User: Which surface of the target does this nanobody cover? The target is a toxin from Bacteroidota, possibly just one domain of it.

Target sequence: MAKVILRQEAIDDLNDIWDYTFEKWSEKQADRYYLTLKFACMQIGENPELGKQYDGINSNLLGLRTGKHIIFYQQIAEDEIEIIRILHERMDLKNRIDE

Starting nanobody: QVQLVESGGGLVQAGDSLRVSCAGSGFESSYYQMGWFRQAPGKEREFVASIIGKFLVNYADSVRGRFTISRDNAESMMYLQMNSLKPEDTAVYYCAASTRGLLFGPSAEDYDYWGQGTQVTVSS

Predicted starting complex, target first:
Amino acid sequence: MAKVILRQEAIDDLNDIWDYTFEKWSEKQADRYYLTLKFACMQIGENPELGKQYDGINSNLLGLRTGKHIIFYQQIAEDEIEIIRILHERMDLKNRIDE
Amino acid sequence: QVQLVESGGGLVQAGDSLRVSCAGSGFESSYYQMGWFRQAPGKEREFVASIIGKFLVNYADSVRGRFTISRDNAESMMYLQMNSLKPEDTAVYYCAASTRGLLFGPSAEDYDYWGQGTQVTVSS
């Protein structure tokens, strides 16, 4: 089981997703979706091969689709995974990841 | 230079509630994981709770359902609300911070900065 480290941008993404979901629907929906994303990040730590490759954006970049978002991550050491970004599936993924 | 200062400890009766606070200073915007640990006399420091961002919280099994961690980034404050206190909760409570956002990291070695602690004593 790999350690799962959230990059600051990914933490900010999670907070923004919660705020957006709260504003559009409800606190209950925001909490549920947030937990769904947290669980997906934990699953990546248990099986780093879950995501698909996004080589056209960056080498060794993987993305796991969860709900309306894609959790982008890389293996940064034998036992460490870094969550890079959590971006809406309709966003310009190349530009947002390269930020 | 990062400084963490705990407050709010004291002597309470079993079943009471108490809130301890952690004030941070010298920390710009670079520490993203904060946590509470506790150490009873003659025992090792043990994990109590941690928080990343707004709502990524983890709890030790011994406190789940009784304790609530929260933070106020605007005031650089972290809190631990302790309800239904038991004599076995008696300890020095330390706040800690890390510049790494480890999703689940209950180990003290993952934290870079530590406060001096605040005593919580729960009498029967």

Advisor: It covers a strand near the toxin's N-terminus and the neighboring helices. Structures and outcomes here are all computed, with each mutation's effect inferred from a modelled interface rather than measured. Numbering runs sequentially along each chain, without an antibody scheme.

The binder's CDR3 loop follows the strand, making backbone hydrogen bonds from Gly101 to target Leu6 and from Leu103 to target Val4, while binder Arg100 forms a salt bridge with target Glu80. CDR2 lies across the helices, meeting the target's Ile11, Asn15, Trp18, Asp19, Tyr34 and Lys38. This design is the first template, meaning the best so far, on which each variant is built and against which it is judged.

User: In what direction, if any, would K54R move predicted binding?

Advisor: Neither way; it stays about level. In CDR2, arginine keeps the lysine's salt bridge to target Asp19 but loses its packing and backbone hydrogen bond with target Asn15. Either positive side chain seems adequate here, and the template is unchanged.

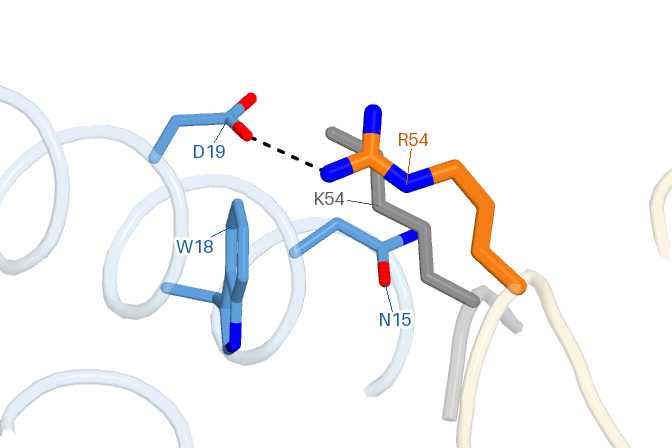
K54R beside target Asn15, Trp18 and Asp19, with the old side chain gray, the new one orange and target residues blue. Throughout, dashed lines are the polar contacts of just the one model drawn; the text follows the consensus of the predictions, so the two can differ.

User: Is modelled binding preserved in the F55I variant?

Advisor: Yes, essentially. Like phenylalanine, isoleucine at this CDR2 position rests against target Trp18 and Tyr34, suggesting that an aromatic ring is not essential for covering them. With no clear gain, Phe55 stays.

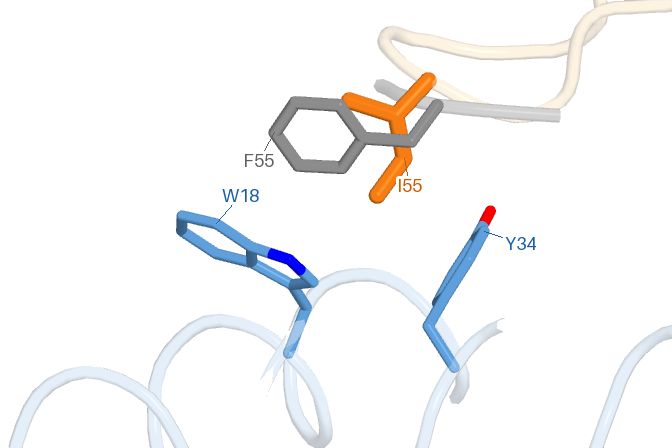
F55I with target Trp18 and Tyr34.

User: Does G101Q impair predicted binding?

Advisor: No, it improves it. The backbone hydrogen bond to target Leu6 survives, and where glycine has no side chain, glutamine hydrogen-bonds to target Gln8 and leans on Ile11. These additions plausibly outweigh the loss of binder Lys54's backbone bond to target Asn15 and the approach of binder Arg100 to the similarly charged target Lys3. G101Q joins the template.

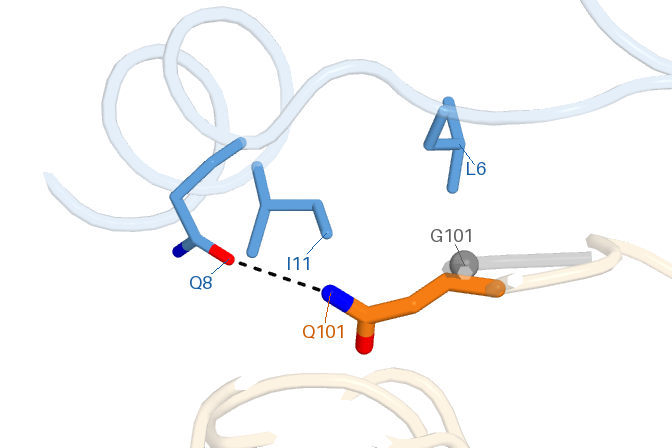
G101Q with target Leu6, Gln8 and Ile11.

User: Are L103F and D110E together expected to make this a weaker binder?

Advisor: Yes, weaker. Phe103 keeps the leucine's backbone bond to target Val4 and its contacts with Val4, Leu6, Lys38 and Cys41. Glu110, also in CDR3, keeps the aspartate's salt bridge to target Lys3. The contacts don't explain the decline, and neither mutation can be singled out. Both are dropped.

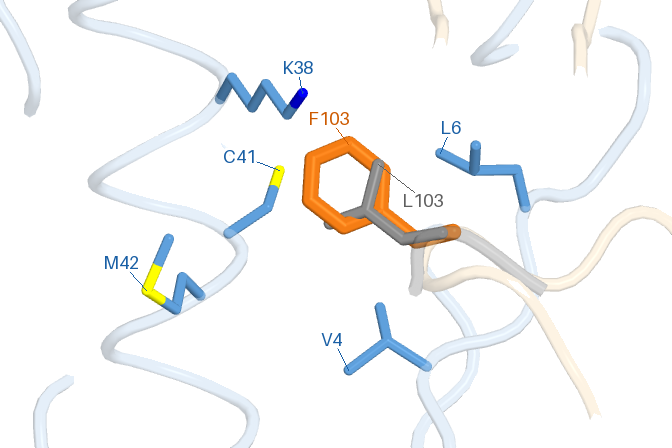
L103F with target Val4, Leu6, Lys38, Cys41 and Met42.

User: Is the L56I variant predicted to be stronger or weaker than the template?

Advisor: Stronger. In CDR2, leucine touches target Tyr34 and Lys38, whereas isoleucine keeps only Tyr34. However, binder Phe55 now also reaches target Leu14 and Asn15, and binder Phe104 reaches target Cys41. The shifted branch point may help other side chains settle against the helices. L56I is carried forward.

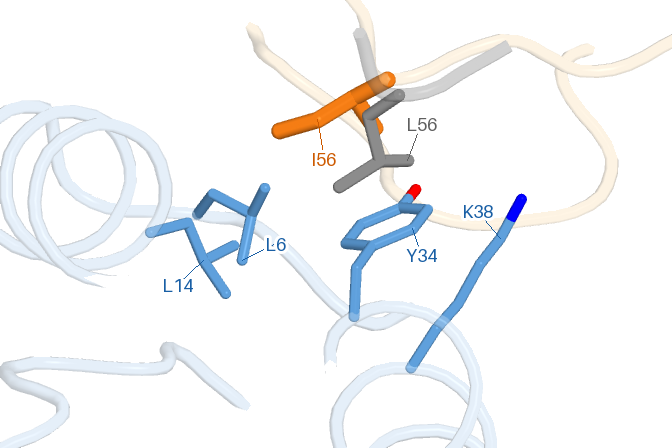
L56I with target Leu6, Leu14, Tyr34 and Lys38.

User: Which way, if any, would Y31S move computed binding?

Advisor: It stays roughly put. Tyr31, in CDR1, lies against target Gln8, while the small serine makes no consistent contact. That interaction appears to contribute little. The template keeps Tyr31.

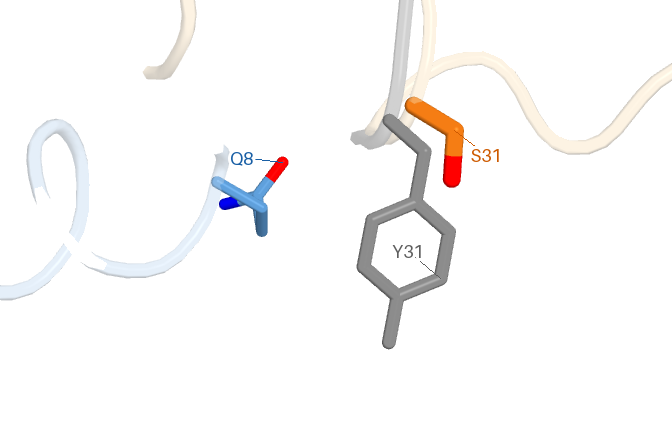
Y31S with target Gln8.

User: Does the L102T variant preserve predicted binding?

Advisor: No, it is greatly reduced. Binder Leu102 lies over Lys3 and Ile5 on the target strand, but threonine only grazes that stretch, and binder Phe104 loses target Cys41. A shorter, more polar side chain probably covers too little of Ile5 and the hydrocarbon stem of Lys3. Leu102 stays.

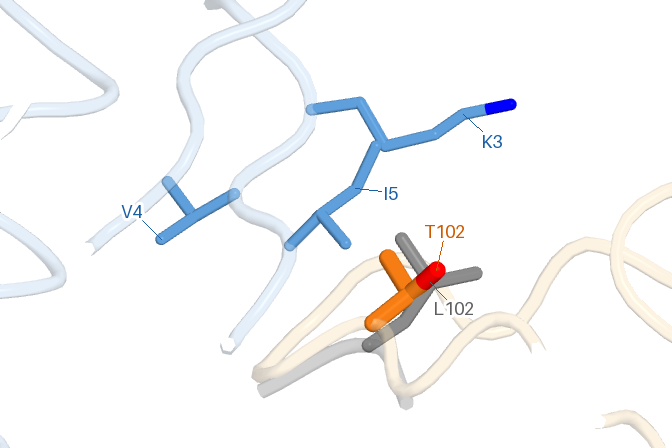
L102T with target Lys3, Val4 and Ile5.

User: Do K54V and R100H together impair modelled binding?

Advisor: Yes, severely. Binder Lys54's salt bridge to target Asp19 and Arg100's to target Glu80 both vanish, and neither replacement holds a contact. Binder Leu103 also loses target Leu6, and Phe104 loses target Met1 and Val4. Removing both charge pairs is a likely cause, even though Arg100's repulsion with target Lys3 goes too. The mutations' shares can't be separated, and neither is kept.

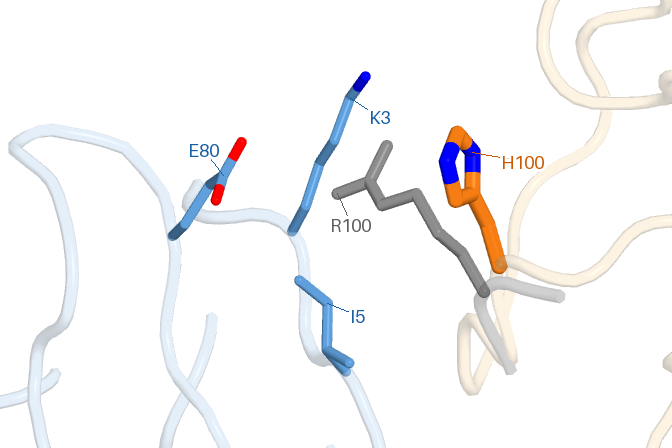
R100H with target Lys3, Ile5 and Glu80.

User: Would F55V with I56M make the nanobody weaker in the predictions?

Advisor: Yes, weaker. Val55 retains target Trp18 and Tyr34 but lacks the phenylalanine's reach to Leu14 and Asn15. Met56 keeps target Tyr34, adding a backbone bond to it and contact with Leu6. Other contacts shift both ways, including binder Phe104 leaving target Lys38 and Cys41. Thinner coverage of the helices may be the cost, but neither mutation is isolated. The template stands.

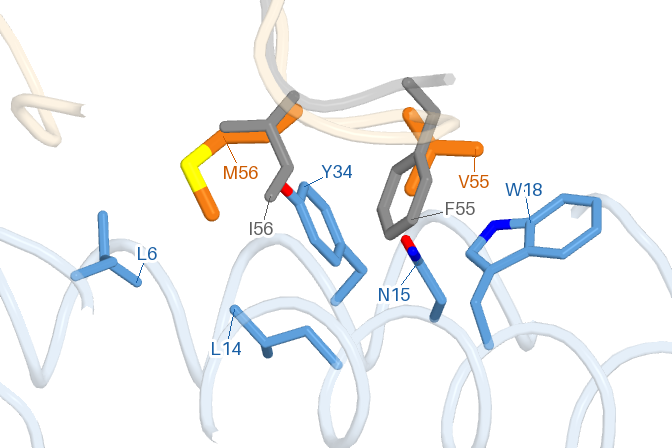
F55V and I56M with target Leu6, Leu14, Asn15, Trp18 and Tyr34.

User: Is P106Y expected to bind more strongly or more weakly than the template?

Advisor: More strongly. Neither proline nor tyrosine at this CDR3 position makes a lasting contact with the target, and binder Phe104 loses target Cys41, so the contacts don't account for the gain. Replacing a rigid proline might let the loop adopt a more suitable shape. P106Y enters the template.

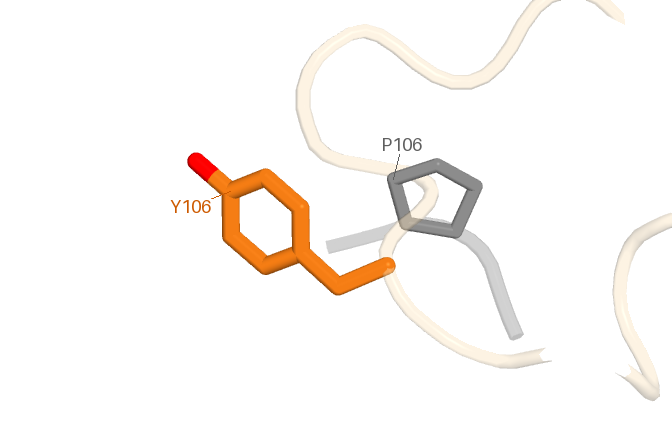
P106Y, with no target residue close enough to be drawn.

User: In what direction, if any, would R100Q plus L102F move predicted binding?

Advisor: Downward. Neutral Gln100 sheds the arginine's repulsion with target Lys3 but forfeits the Glu80 salt bridge, and only brushes Ile5. Phe102 covers target Lys3 and Ile5 as leucine does, while binder Phe104 loses target Val4. The missing bridge is a reasonable suspect, though the ring could also contribute. Both mutations are discarded.

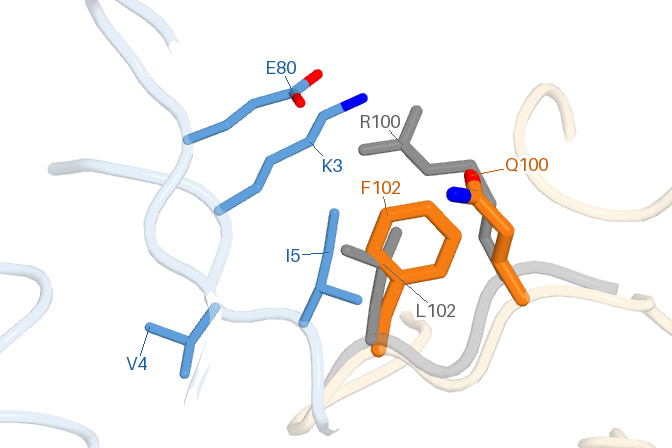
L102F and R100Q with target Lys3, Val4, Ile5 and Glu80.

User: Is computed binding preserved with Y31A?

Advisor: Yes, essentially. Alanine gives up the tyrosine's contact with target Gln8, and binder Gln101's hydrogen bond to Gln8 disappears too. As with serine, position 31 seems tolerant, and the benefit of Gln101 may not depend on that hydrogen bond. The template is unchanged.

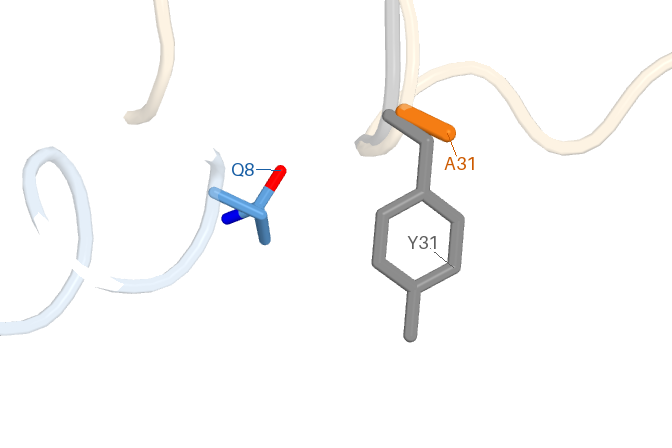
Y31A with target Gln8.

User: Does Y31F with L103I impair predicted binding?

Advisor: No, it is left about intact. Phe31 makes only glancing contact with target Gln8. Ile103 reproduces the leucine's backbone bond and its contacts with target Val4, Leu6, Lys38 and Cys41, while binder Phe104 trades target Val4 for Cys41. This largely hydrophobic patch appears to accept either isomer. Neither mutation is adopted.

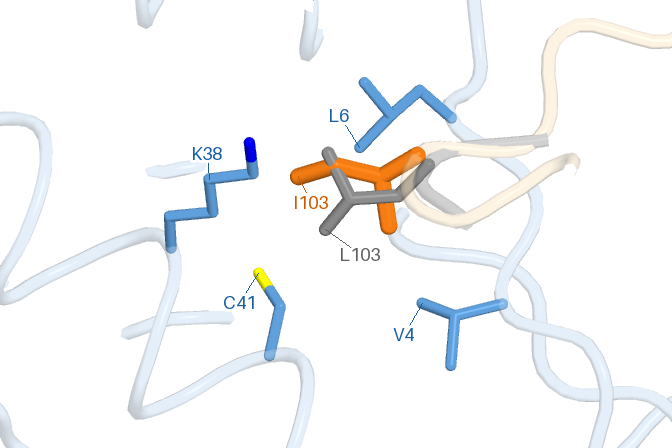
L103I with target Val4, Leu6, Lys38 and Cys41.

User: Do F55H and F104M together make the modelled binder weaker?

Advisor: Yes, weaker. His55 keeps target Trp18, loses Asn15, and gains packing and a backbone bond with Tyr34. In CDR3, Met104 retains the phenylalanine's contacts with target Met1, Val4 and Met42 but loses Lys38. Nearby, binder Leu103 swaps target Leu6 for Met42, and Ile52 picks up Leu6. A more polar ring at 55 or a missing ring at 104 could be responsible. Both phenylalanines stay.

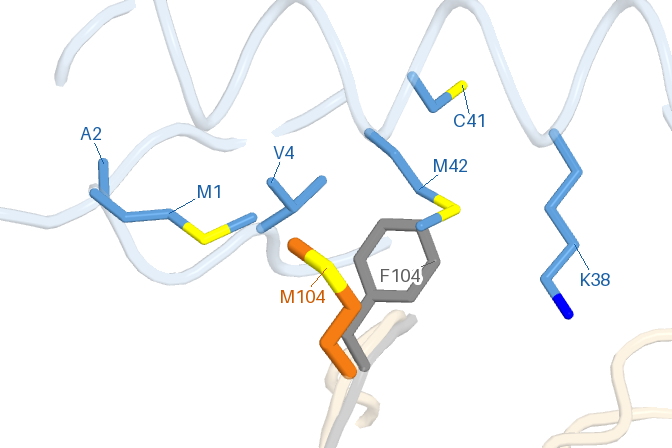
F104M with target Met1, Ala2, Val4, Lys38, Cys41 and Met42.

User: Is the I52W variant a stronger or weaker predicted binder than the template?

Advisor: Far weaker. Ile52, in CDR2, sits against target Ile11, and tryptophan touches Leu6 as well. Binder Ile56 gains target Lys38 and Leu103 gains Met42, while Phe104 loses Val4. The added contacts don't explain such a fall, though the bulky ring may disturb how the loops seat. Ile52 remains.

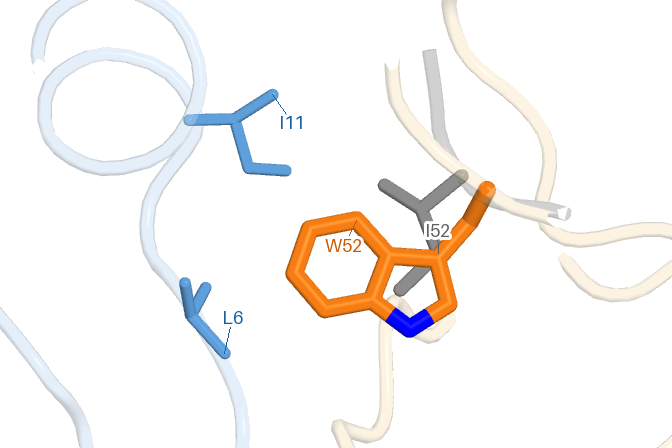
I52W with target Leu6 and Ile11.

User: Which way, if any, would Q101V with D110W shift expected binding?

Advisor: Sharply downward. In the template, binder Gln101 engages target Leu6, Gln8 and Ile11, and Asp110 pairs with target Lys3. The variant has no reliably modelled placement, so its contacts can't be read. Valine can't make glutamine's side-chain hydrogen bond and tryptophan can't form a salt bridge, but which change matters is unresolved. Neither is kept.

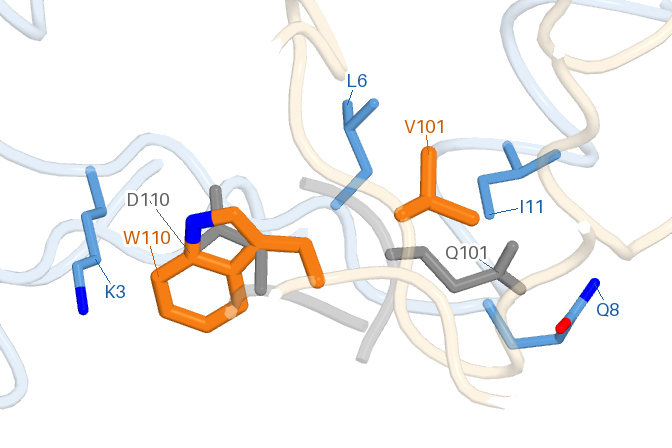
Q101V and D110W with target Lys3, Leu6, Gln8 and Ile11.

User: Is predicted binding preserved in the L103W variant?

Advisor: Yes, about on par. Tryptophan keeps the backbone bond to target Val4 and the contacts with Leu6, Lys38 and Cys41. It loses packing against Val4 but reaches target Leu14 and Tyr34, hydrogen-bonding to the latter. Binder Ile56 loses Tyr34, and Phe104 gains Cys41. The site evidently has room, so bulk alone is a poor explanation for the decline with L103F and D110E. Leu103 stays.

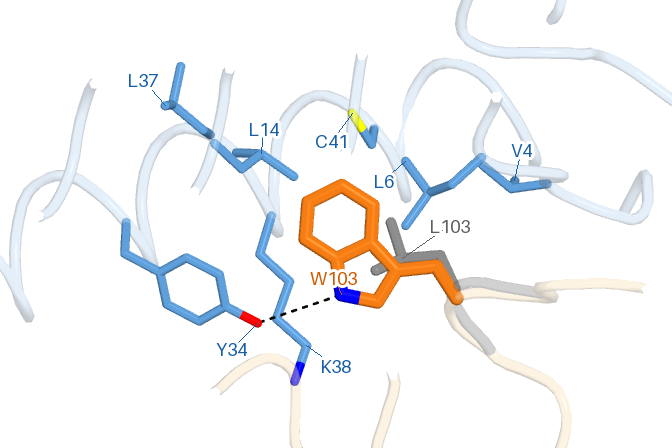
L103W with target Val4, Leu6, Leu14, Tyr34, Leu37, Lys38 and Cys41.

User: Does F55Y impair computed binding?

Advisor: Yes, it does. Tyrosine keeps the ring's contacts with target Asn15 and Trp18 and adds packing and a hydrogen bond with Asp19, while binder Ile52 gains target Leu6. These gains don't explain the result; perhaps shielding the hydroxyl and the acid from water costs more than their bond returns. Phe55 is retained.

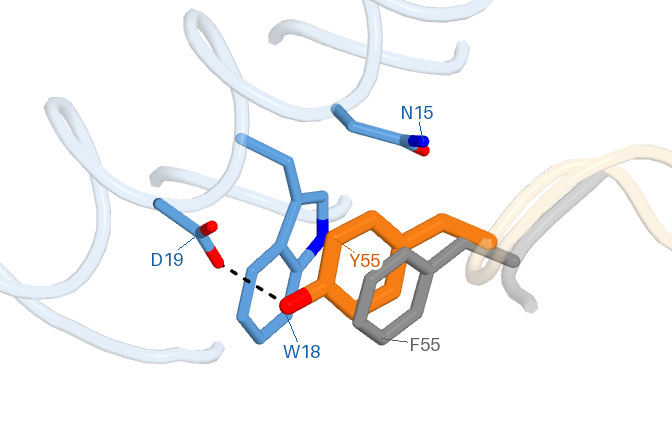
F55Y with target Asn15, Trp18 and Asp19.

User: Are K54R and V57T together predicted to make this a weaker binder?

Advisor: No, a stronger one. In the current template, Lys54 no longer holds a target contact, and arginine restores the salt bridge to target Asp19. Thr57, also in CDR2, keeps the valine's backbone bond to target Lys38 while adding a hydroxyl. The restored bridge may help, but K54R alone changes little in the starting design and V57T is never tried alone, so the credit belongs to the pair. Both are carried forward.

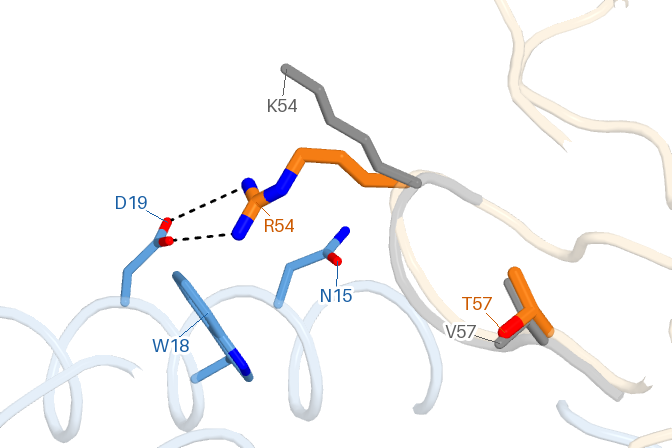
K54R and V57T, with target Asn15, Trp18 and Asp19.

User: Which design is best overall?

Advisor: That last variant, which carries K54R, L56I, V57T, G101Q and P106Y. Its interface is confidently modelled, and its predicted binding is far better than that of the starting nanobody.

Final sequence: QVQLVESGGGLVQAGDSLRVSCAGSGFESSYYQMGWFRQAPGKEREFVASIIGRFITNYADSVRGRFTISRDNAESMMYLQMNSLKPEDTAVYYCAASTRQLLFGYSAEDYDYWGQGTQVTVSS

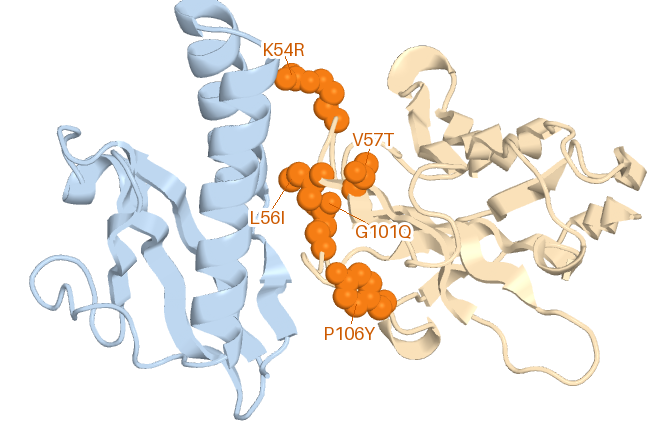
The whole final complex, with the target pale blue, the binder pale orange and the side chains that differ from the start as orange spheres.

User: What does this target want from a binder?

Advisor: The predictions favor a CDR3 whose backbone at 101 and 103 pairs with the target strand. Glutamine suits 101, reaching target Gln8 and Ile11, and leucine suits 102, covering Lys3 and Ile5. Position 103 accepts hydrophobes from leucine and isoleucine to tryptophan, beside Phe104, which covers target Met1, Val4, Lys38 and Met42. Tyrosine is preferred to proline at 106, without direct contact.

On the helices, they favor isoleucine at 52 against target Ile11, a nonpolar side chain such as phenylalanine at 55 against Trp18, and isoleucine at 56 against Tyr34. Binder Thr57 and Asn58 hydrogen-bond to target Lys38, while position 31 is forgiving.

Complementary charges also appear worth keeping: binder Arg54 with target Asp19, Arg100 with Glu80, and Asp110 with Lys3, although these charges are only ever removed in double mutants. The predictions argue against tryptophan at 52, a short polar residue at 102 and tyrosine at 55, and against assuming that extra contacts make a better design.